# Shaping a minibinder for a tRNA-binding domain

The target is the tRNA-binding domain of the phenylalanine–tRNA ligase beta subunit from Mycoplasma genitalium: FNSPDYLQLAKVVSIQPHPHDNKLFICELQIDKNKFINVVSNANNINNPDNINKFVIVAKKGTELLNGLIVKTQNIKGIISEGILCSYIDINPFSRQIIEKTEVADAIIIDHVS

The starting binder has 76 residues: QRERERERERRQALIDFQILINLANKFAKDKEKRKKLKKKIKENKKMYVKIFKKAGDEEMVEIVKKYAKKVLKKLD

Backbone model:
Amino acid sequence: FNSPDYLQLAKVVSIQPHPHDNKLFICELQIDKNKFINVVSNANNINNPDNINKFVIVAKKGTELLNGLIVKTQNIKGIISEGILCSYIDINPFSRQIIEKTEVADAIIIDHVS
Amino acid sequence: QRERERERERRQALIDFQILINLANKFAKDKEKRKKLKKKIKENKKMYVKIFKKAGDEEMVEIVKKYAKKVLKKLD
């Protein structure tokens, strides 16, 4: 999983329900000063207002995840998604020794970036 | 080319340590997971210090040492 140029810390700006699927959420992410993308996610832990202003790890198009999936820009039921929100097991093999089974579908959420 | 690779390694190191900080915050009270985390943090510190010293990136050497020390202190 050695394509770090496609992984990026991004600040969660907003989280909105998907208009056409109540299990999906549209996440507006700040990836740089004045640069924003939308990512559609079904992560179990994403729909929480406490996540606003916290950080996630975005895999942008071209990223190969540990399970072999190559990330693409997608049209998900009418909403363009520009990446995915990484779980621990998507990008970090060591984390499998640490996280609980109930957390494998959770997005990595970081409270503070130093 | 070399600057692009240098930036890639810096980003990888920062992401790796942010993941370990996050896991330490969540699982520091689990004795067995704390032990595994300490070991992994020490391994990552050694690896990235070696990489950045070889590259002459003394700023990142100090950043890596600071992150590792901060997280290890939280774990004991």

The site is largely hydrophobic. Binder helix 1 lies across target Ile57, Tyr88, Ile91 and Ile108, and helix 2 joins it over target Phe94 and Ile98. Basic binder side chains pair with target Asp5, Glu100 and Glu103.

All structures and effects on binding are inferred from computational predictions, not measured. Each variant is made from the baseline, the best design so far. Residues belong to the binder unless marked as the target's.

## Along helices 1 and 2

Q18D+L20V+F27Y+L37Q alters Gln18, which grazes target Leu9 and Ile110, Phe27 on target Ile98 and Ile99, and the leucines on target Phe94. Next to the baseline, this variant is predicted to bind far worse. No reliable pose emerges; thinner cover on target Phe94 or a charge beside hydrophobic residues could be responsible.

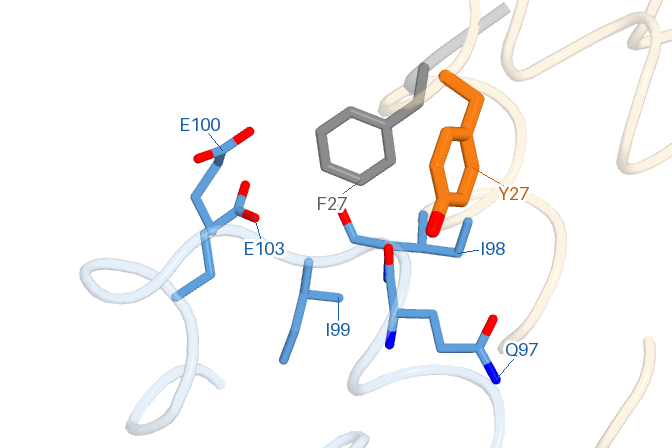
F27Y overlaid on the baseline pose near target Ile98 and Glu103, with the old side chain gray, the new orange and target residues blue. In every panel, a dashed line is a polar contact in that particular model; the text goes by what most predictions agree on, which may be fewer bonds.

N22H+K40Y replaces Asn22, which hydrogen-bonds to target Tyr88 and the Ile109 backbone, and Lys40, which rests on target Phe94. Predicted binding worsens. Tyr40 keeps its partner, but His22 loses the backbone bond, and Leu20 and Leu23 leave target Phe94. The ring may fit less well than the small amide.

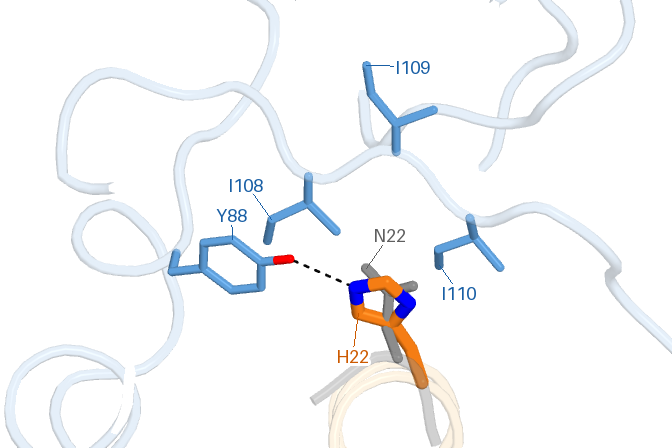
N22H beside target Tyr88, Ile109 and Ile110.

R8M+I15V+L23K+Y67F changes Arg8, paired with target Asp5; Ile15, on target Leu7; Leu23, among target Tyr88, Phe94, Ser95 and Ile98; and Tyr67, near target Ser114. Modelling suggests far poorer binding. The binder docks differently, with Lys23 bonding to the target's Ser114 backbone, perhaps because leucine's hydrophobic niche cannot accommodate a charge.

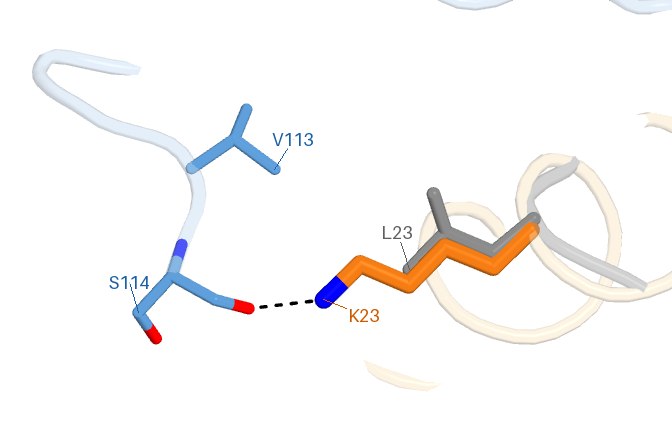
L23K near target Val113 and Ser114, with the baseline binder overlaid on the variant's pose.

R8M+N22F+L37V+K40R replaces the partners of target Asp5 (Arg8), Tyr88 and Ile109 (Asn22), and Phe94 (Leu37, Lys40). Modelled association deteriorates sharply, leaving the placement uncertain. Phenylalanine cannot make asparagine's hydrogen bonds, one plausible cause among several.

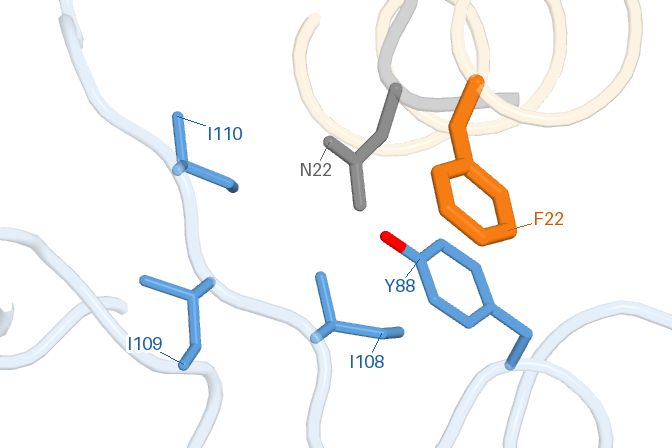
N22F beside target Tyr88 and Ile109.

F27Y+K36L changes Phe27, on target Ile98 and Ile99, and Lys36, on target Phe94 and Ile98. The predicted consequence for complex formation is a gain, and both changes enter the baseline. Tyr27 keeps the ring packing and adds hydrogen bonds to target Glu103 and the Glu100 backbone, while Leu36 covers the same patch without a charge. Either could help, and the earlier loss involving F27Y probably arose from its companions.

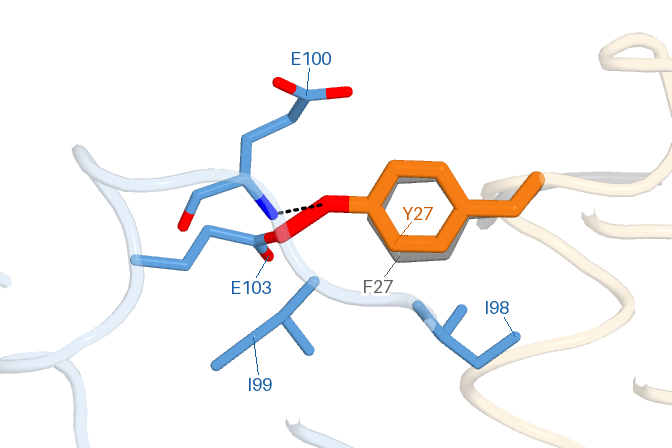
F27Y with target Ile98, Ile99, Glu100 and Glu103.

## Helix 1, from the target's chain ends to Tyr88

R8Y+Q18L+I21R alters Arg8 on target Pro4 and Asp5, Gln18 on target Ile110 and Val113, and Ile21, which skims target Val113. This variant is predicted to bind better and becomes the baseline. Tyr8 lies against target Asp5 and Tyr6, Leu18 against target Leu9 and Ile110, and Arg21 bonds to the backbone of target His112 and Ser114. Added packing and hydrogen bonding may together outweigh the lost salt bridge.

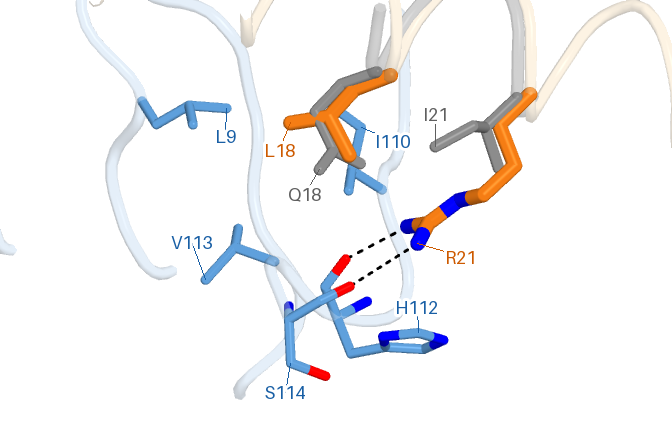
Q18L+I21R with target Leu9, Ile110, His112 and Ser114.

I19M+R21M+L37F replaces that arginine, Leu37 on target Phe94, and Ile19, which nestles among target Ile57, Tyr88, Ile91, Asn92 and Ile108. Computed binding worsens greatly, with no dependable pose. Reshaping the central packing while removing Arg21's bonds may be too costly.

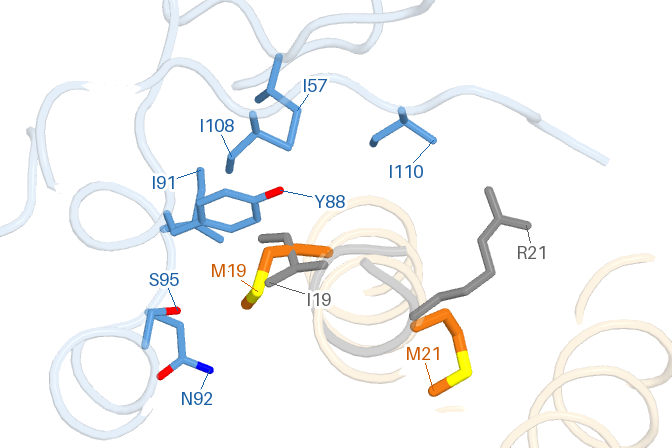
I19M+R21M with target Ile57, Tyr88, Ile108 and Ile110.

I19W+K26F changes the same central isoleucine and Lys26, the salt-bridge partner of target Glu103. The prediction is far poorer binding, without a clear docking position. Tryptophan is probably too large, and phenylalanine cannot pair with the acid.

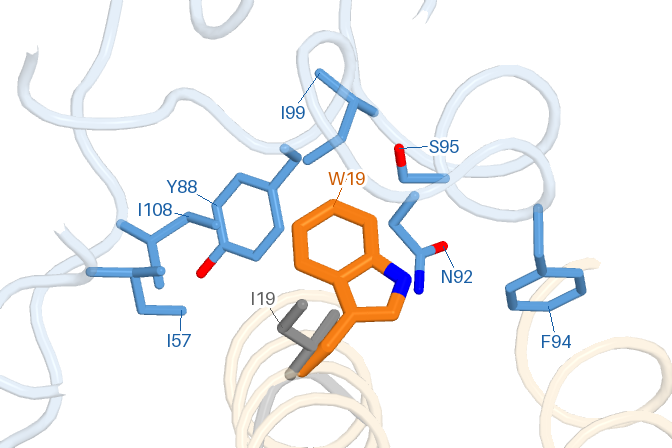
I19W overlaid on the baseline pose among target Ile57, Tyr88 and Ile108.

R21K+N22Q+K45E alters Arg21 and Asn22, both bonded to the target's backbone, and Lys45, which has no lasting contact. Modelled association falls steeply. Lys21 bonds to target Ser114 but loses His112, while Gln22 bonds to target Ile109 but loses Tyr88. Even conservative swaps appear to upset hydrogen bonds that depend on reach and geometry.

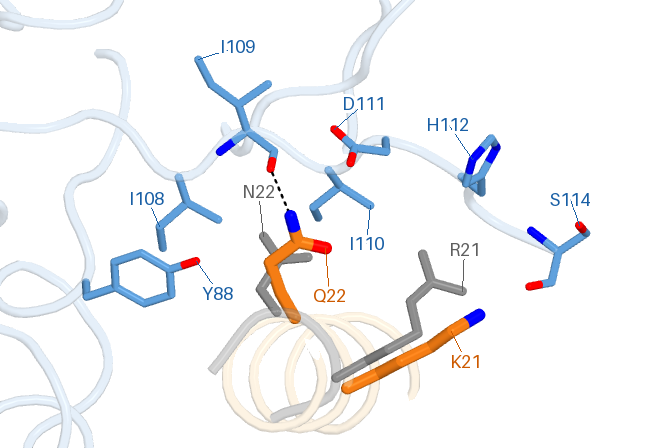
R21K+N22Q with target Tyr88, Ile109, His112 and Ser114.

## Around target Phe94 and Ile98

L23P+K26Y+K33R+L36F changes the leucines covering target Phe94 and Ile98 and the lysines paired with target Glu103 and Glu100. The computed result is a large loss in binding. No trustworthy pose remains; proline likely disrupts helix 1, though its effect is not isolated.

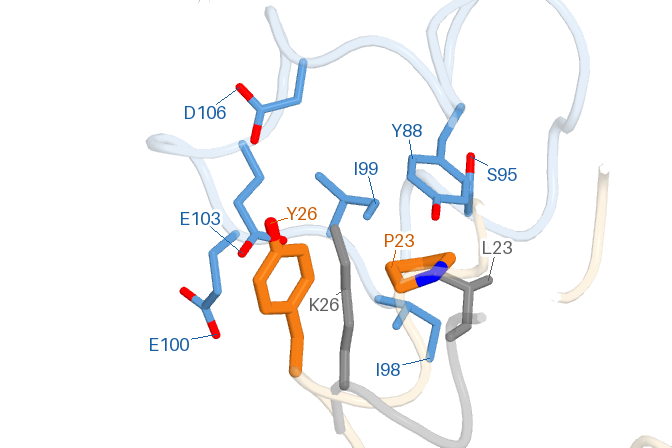
L23P+K26Y overlaid on the baseline pose near target Tyr88, Ile98 and Glu103.

L20P+N22H+Y67M replaces Leu20 on target Phe94, Asn22 at target Tyr88 and Ile109, and Tyr67, now bonded to the target's Val113 backbone. This variant is expected to bind far worse than the baseline. Its placement is unresolved, plausibly because a mid-helix proline compounds the loss of asparagine.

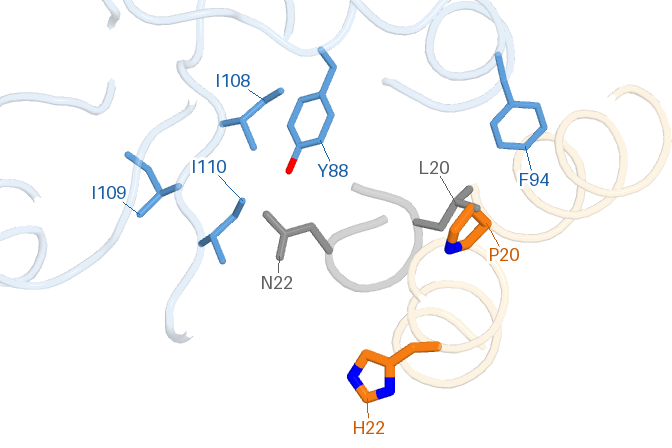
L20P+N22H overlaid on the baseline pose near target Tyr88, Phe94 and Ile109.

## The rim near target Leu7

Q12M+D16N+A55L+Y67M changes Gln12 and Asp16, which brush target Leu7 and Asn92 respectively, the noncontacting Ala55, and Tyr67 at target Val113. Predicted binding improves, and all four changes are carried forward. Met12 and Asn16 remain marginal, while Leu55 and Met67 make no stable contact. Elsewhere, Arg11 and Ile15 gain packing on target Gln8, and Arg21 bonds to the target's His112 side chain. The changed residues' own contacts do not explain the gain.

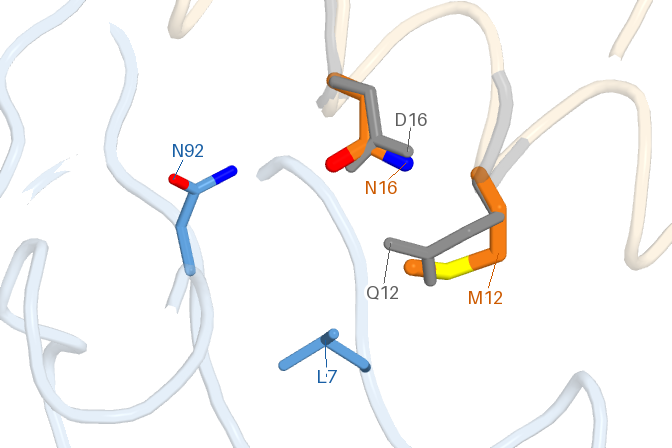
Q12M+D16N with target Leu7 and Asn92.

R11N+K40E replaces Arg11, which meets the target's Leu7 backbone and Gln8, and Lys40 on target Phe94. Modelling suggests essentially unchanged binding, so the baseline stays. Asn11 keeps the backbone hydrogen bond and Glu40 still lies on the ring, suggesting that neither position requires a positive charge.

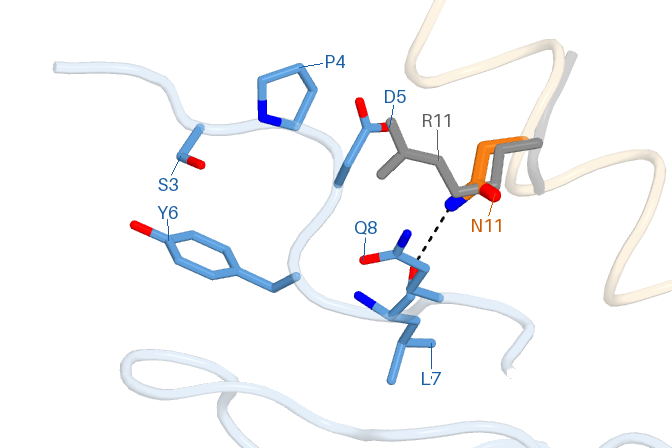
R11N near target Leu7 and Gln8.

## The middle of helix 1 and its flanks

R21E+L23V+K26G alters Arg21 at target His112, Leu23 between target Tyr88 and Ile98, and Lys26 at target Glu103. Predicted association deteriorates severely, and no convincing pose is found. Lost polar partners, shorter hydrophobic reach and a helix-loosening glycine could all contribute.

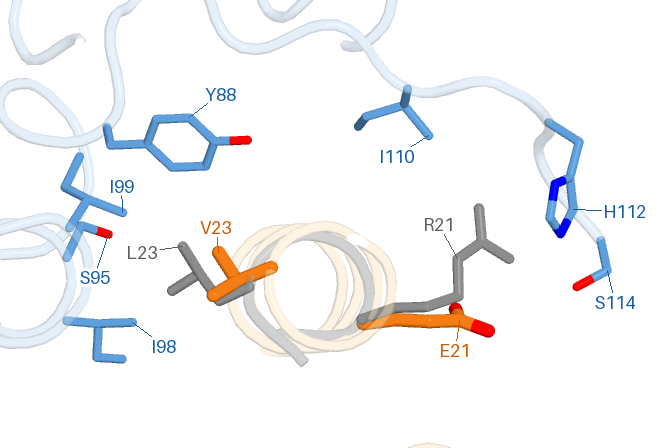
R21E+L23V with target Tyr88, Ile98 and His112.

R11I+I19V+K33H changes Arg11 at target Leu7 and Gln8, the central Ile19, and Lys33, which bonds to target Glu100 and the Ile98 backbone. For complex formation, the prediction is a large loss. Val19 retains only target Tyr88 and Ile108, and both Ile11 and His33 lose their predecessors' polar bonds. Valine may underfill the site, but the causes cannot be separated.

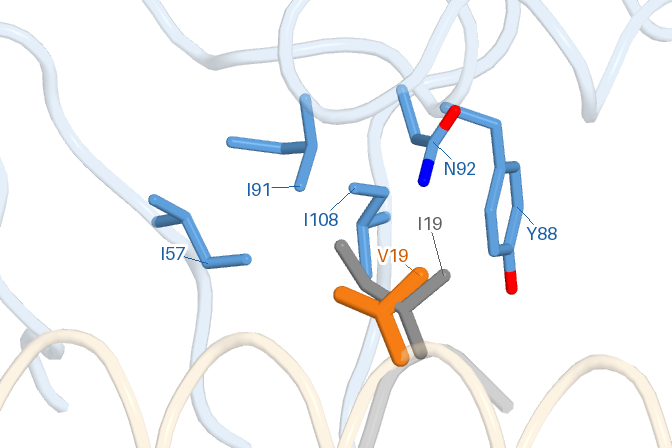
I19V among target Ile57, Tyr88, Ile91, Asn92 and Ile108.

I19H+L37V replaces Ile19 in its hydrophobic cluster and Leu37 on target Phe94. Against the baseline, predicted binding is far worse. Val37 keeps its partner and adds target Ile98. His19 bonds to target Ser95 but gives up target Ile57, Asn92 and Ile108, suggesting that a polar bond cannot replace snug packing here.

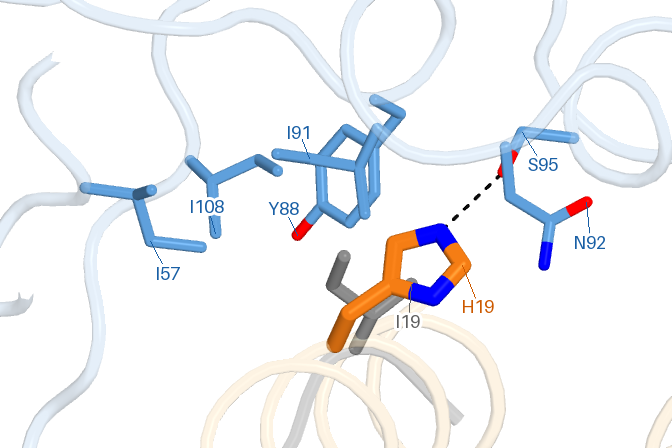
I19H among target Ile57, Tyr88, Ser95 and Ile108.

M12L+R21E+K70G changes Met12, close to target Leu7; Arg21, bonded to target His112; and the noncontacting Lys70. Computed binding worsens greatly. None of the new residues holds a contact, and packing on target Gln8 and Glu103 thins. Glutamate cannot donate arginine's hydrogen bonds, a likely cause, although glycine may also destabilize helix 3.

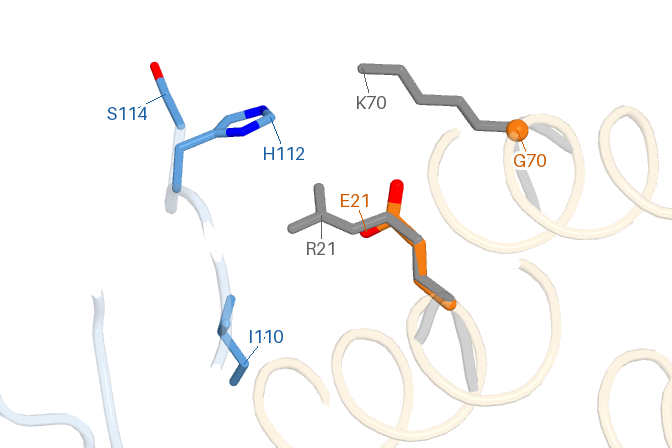
R21E+K70G with target Ile110, His112 and Ser114.

## The whole interface

The best design carries R8Y+Q12M+D16N+Q18L+I21R+F27Y+K36L+A55L+Y67M and is predicted to bind far better than the start, with a confidently modelled interface.

Its sequence is: QREREREYERRMALINFLILRNLANKYAKDKEKRKLLKKKIKENKKMYVKIFKKLGDEEMVEIVKKMAKKVLKKLD

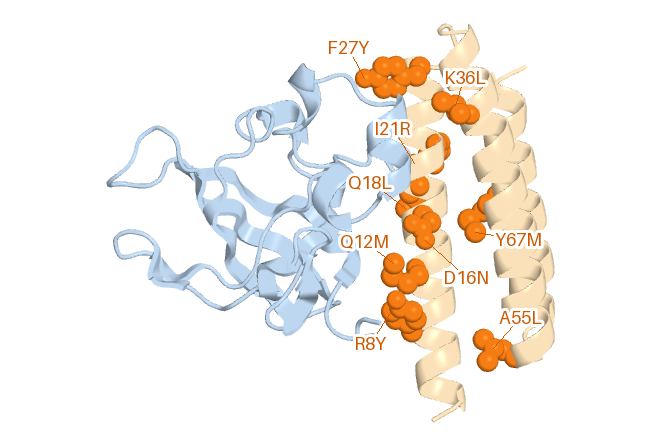
The final complex, with the target pale blue, the binder pale orange and side chains that differ from the start as orange spheres.

The predictions favor a closely fitted aliphatic core: Ile19 and Leu23 around target Tyr88, Leu18 on target Leu9 and Ile110, and Leu20, Leu36 and Leu37 over target Phe94. Around it they favor hydrogen-bond donors of suitable reach: Asn22 for target Tyr88 and Ile109, Arg21 for target His112, and Tyr27, Lys26 and Lys33 for target Glu100 and Glu103. Positions 11 and 40 seem more permissive.

Because the changes come in groups, these preferences remain inferences. They argue against resizing Ile19, putting polar groups in the core, replacing Arg21 or Asn22 even with close relatives, and introducing proline or glycine into the helices.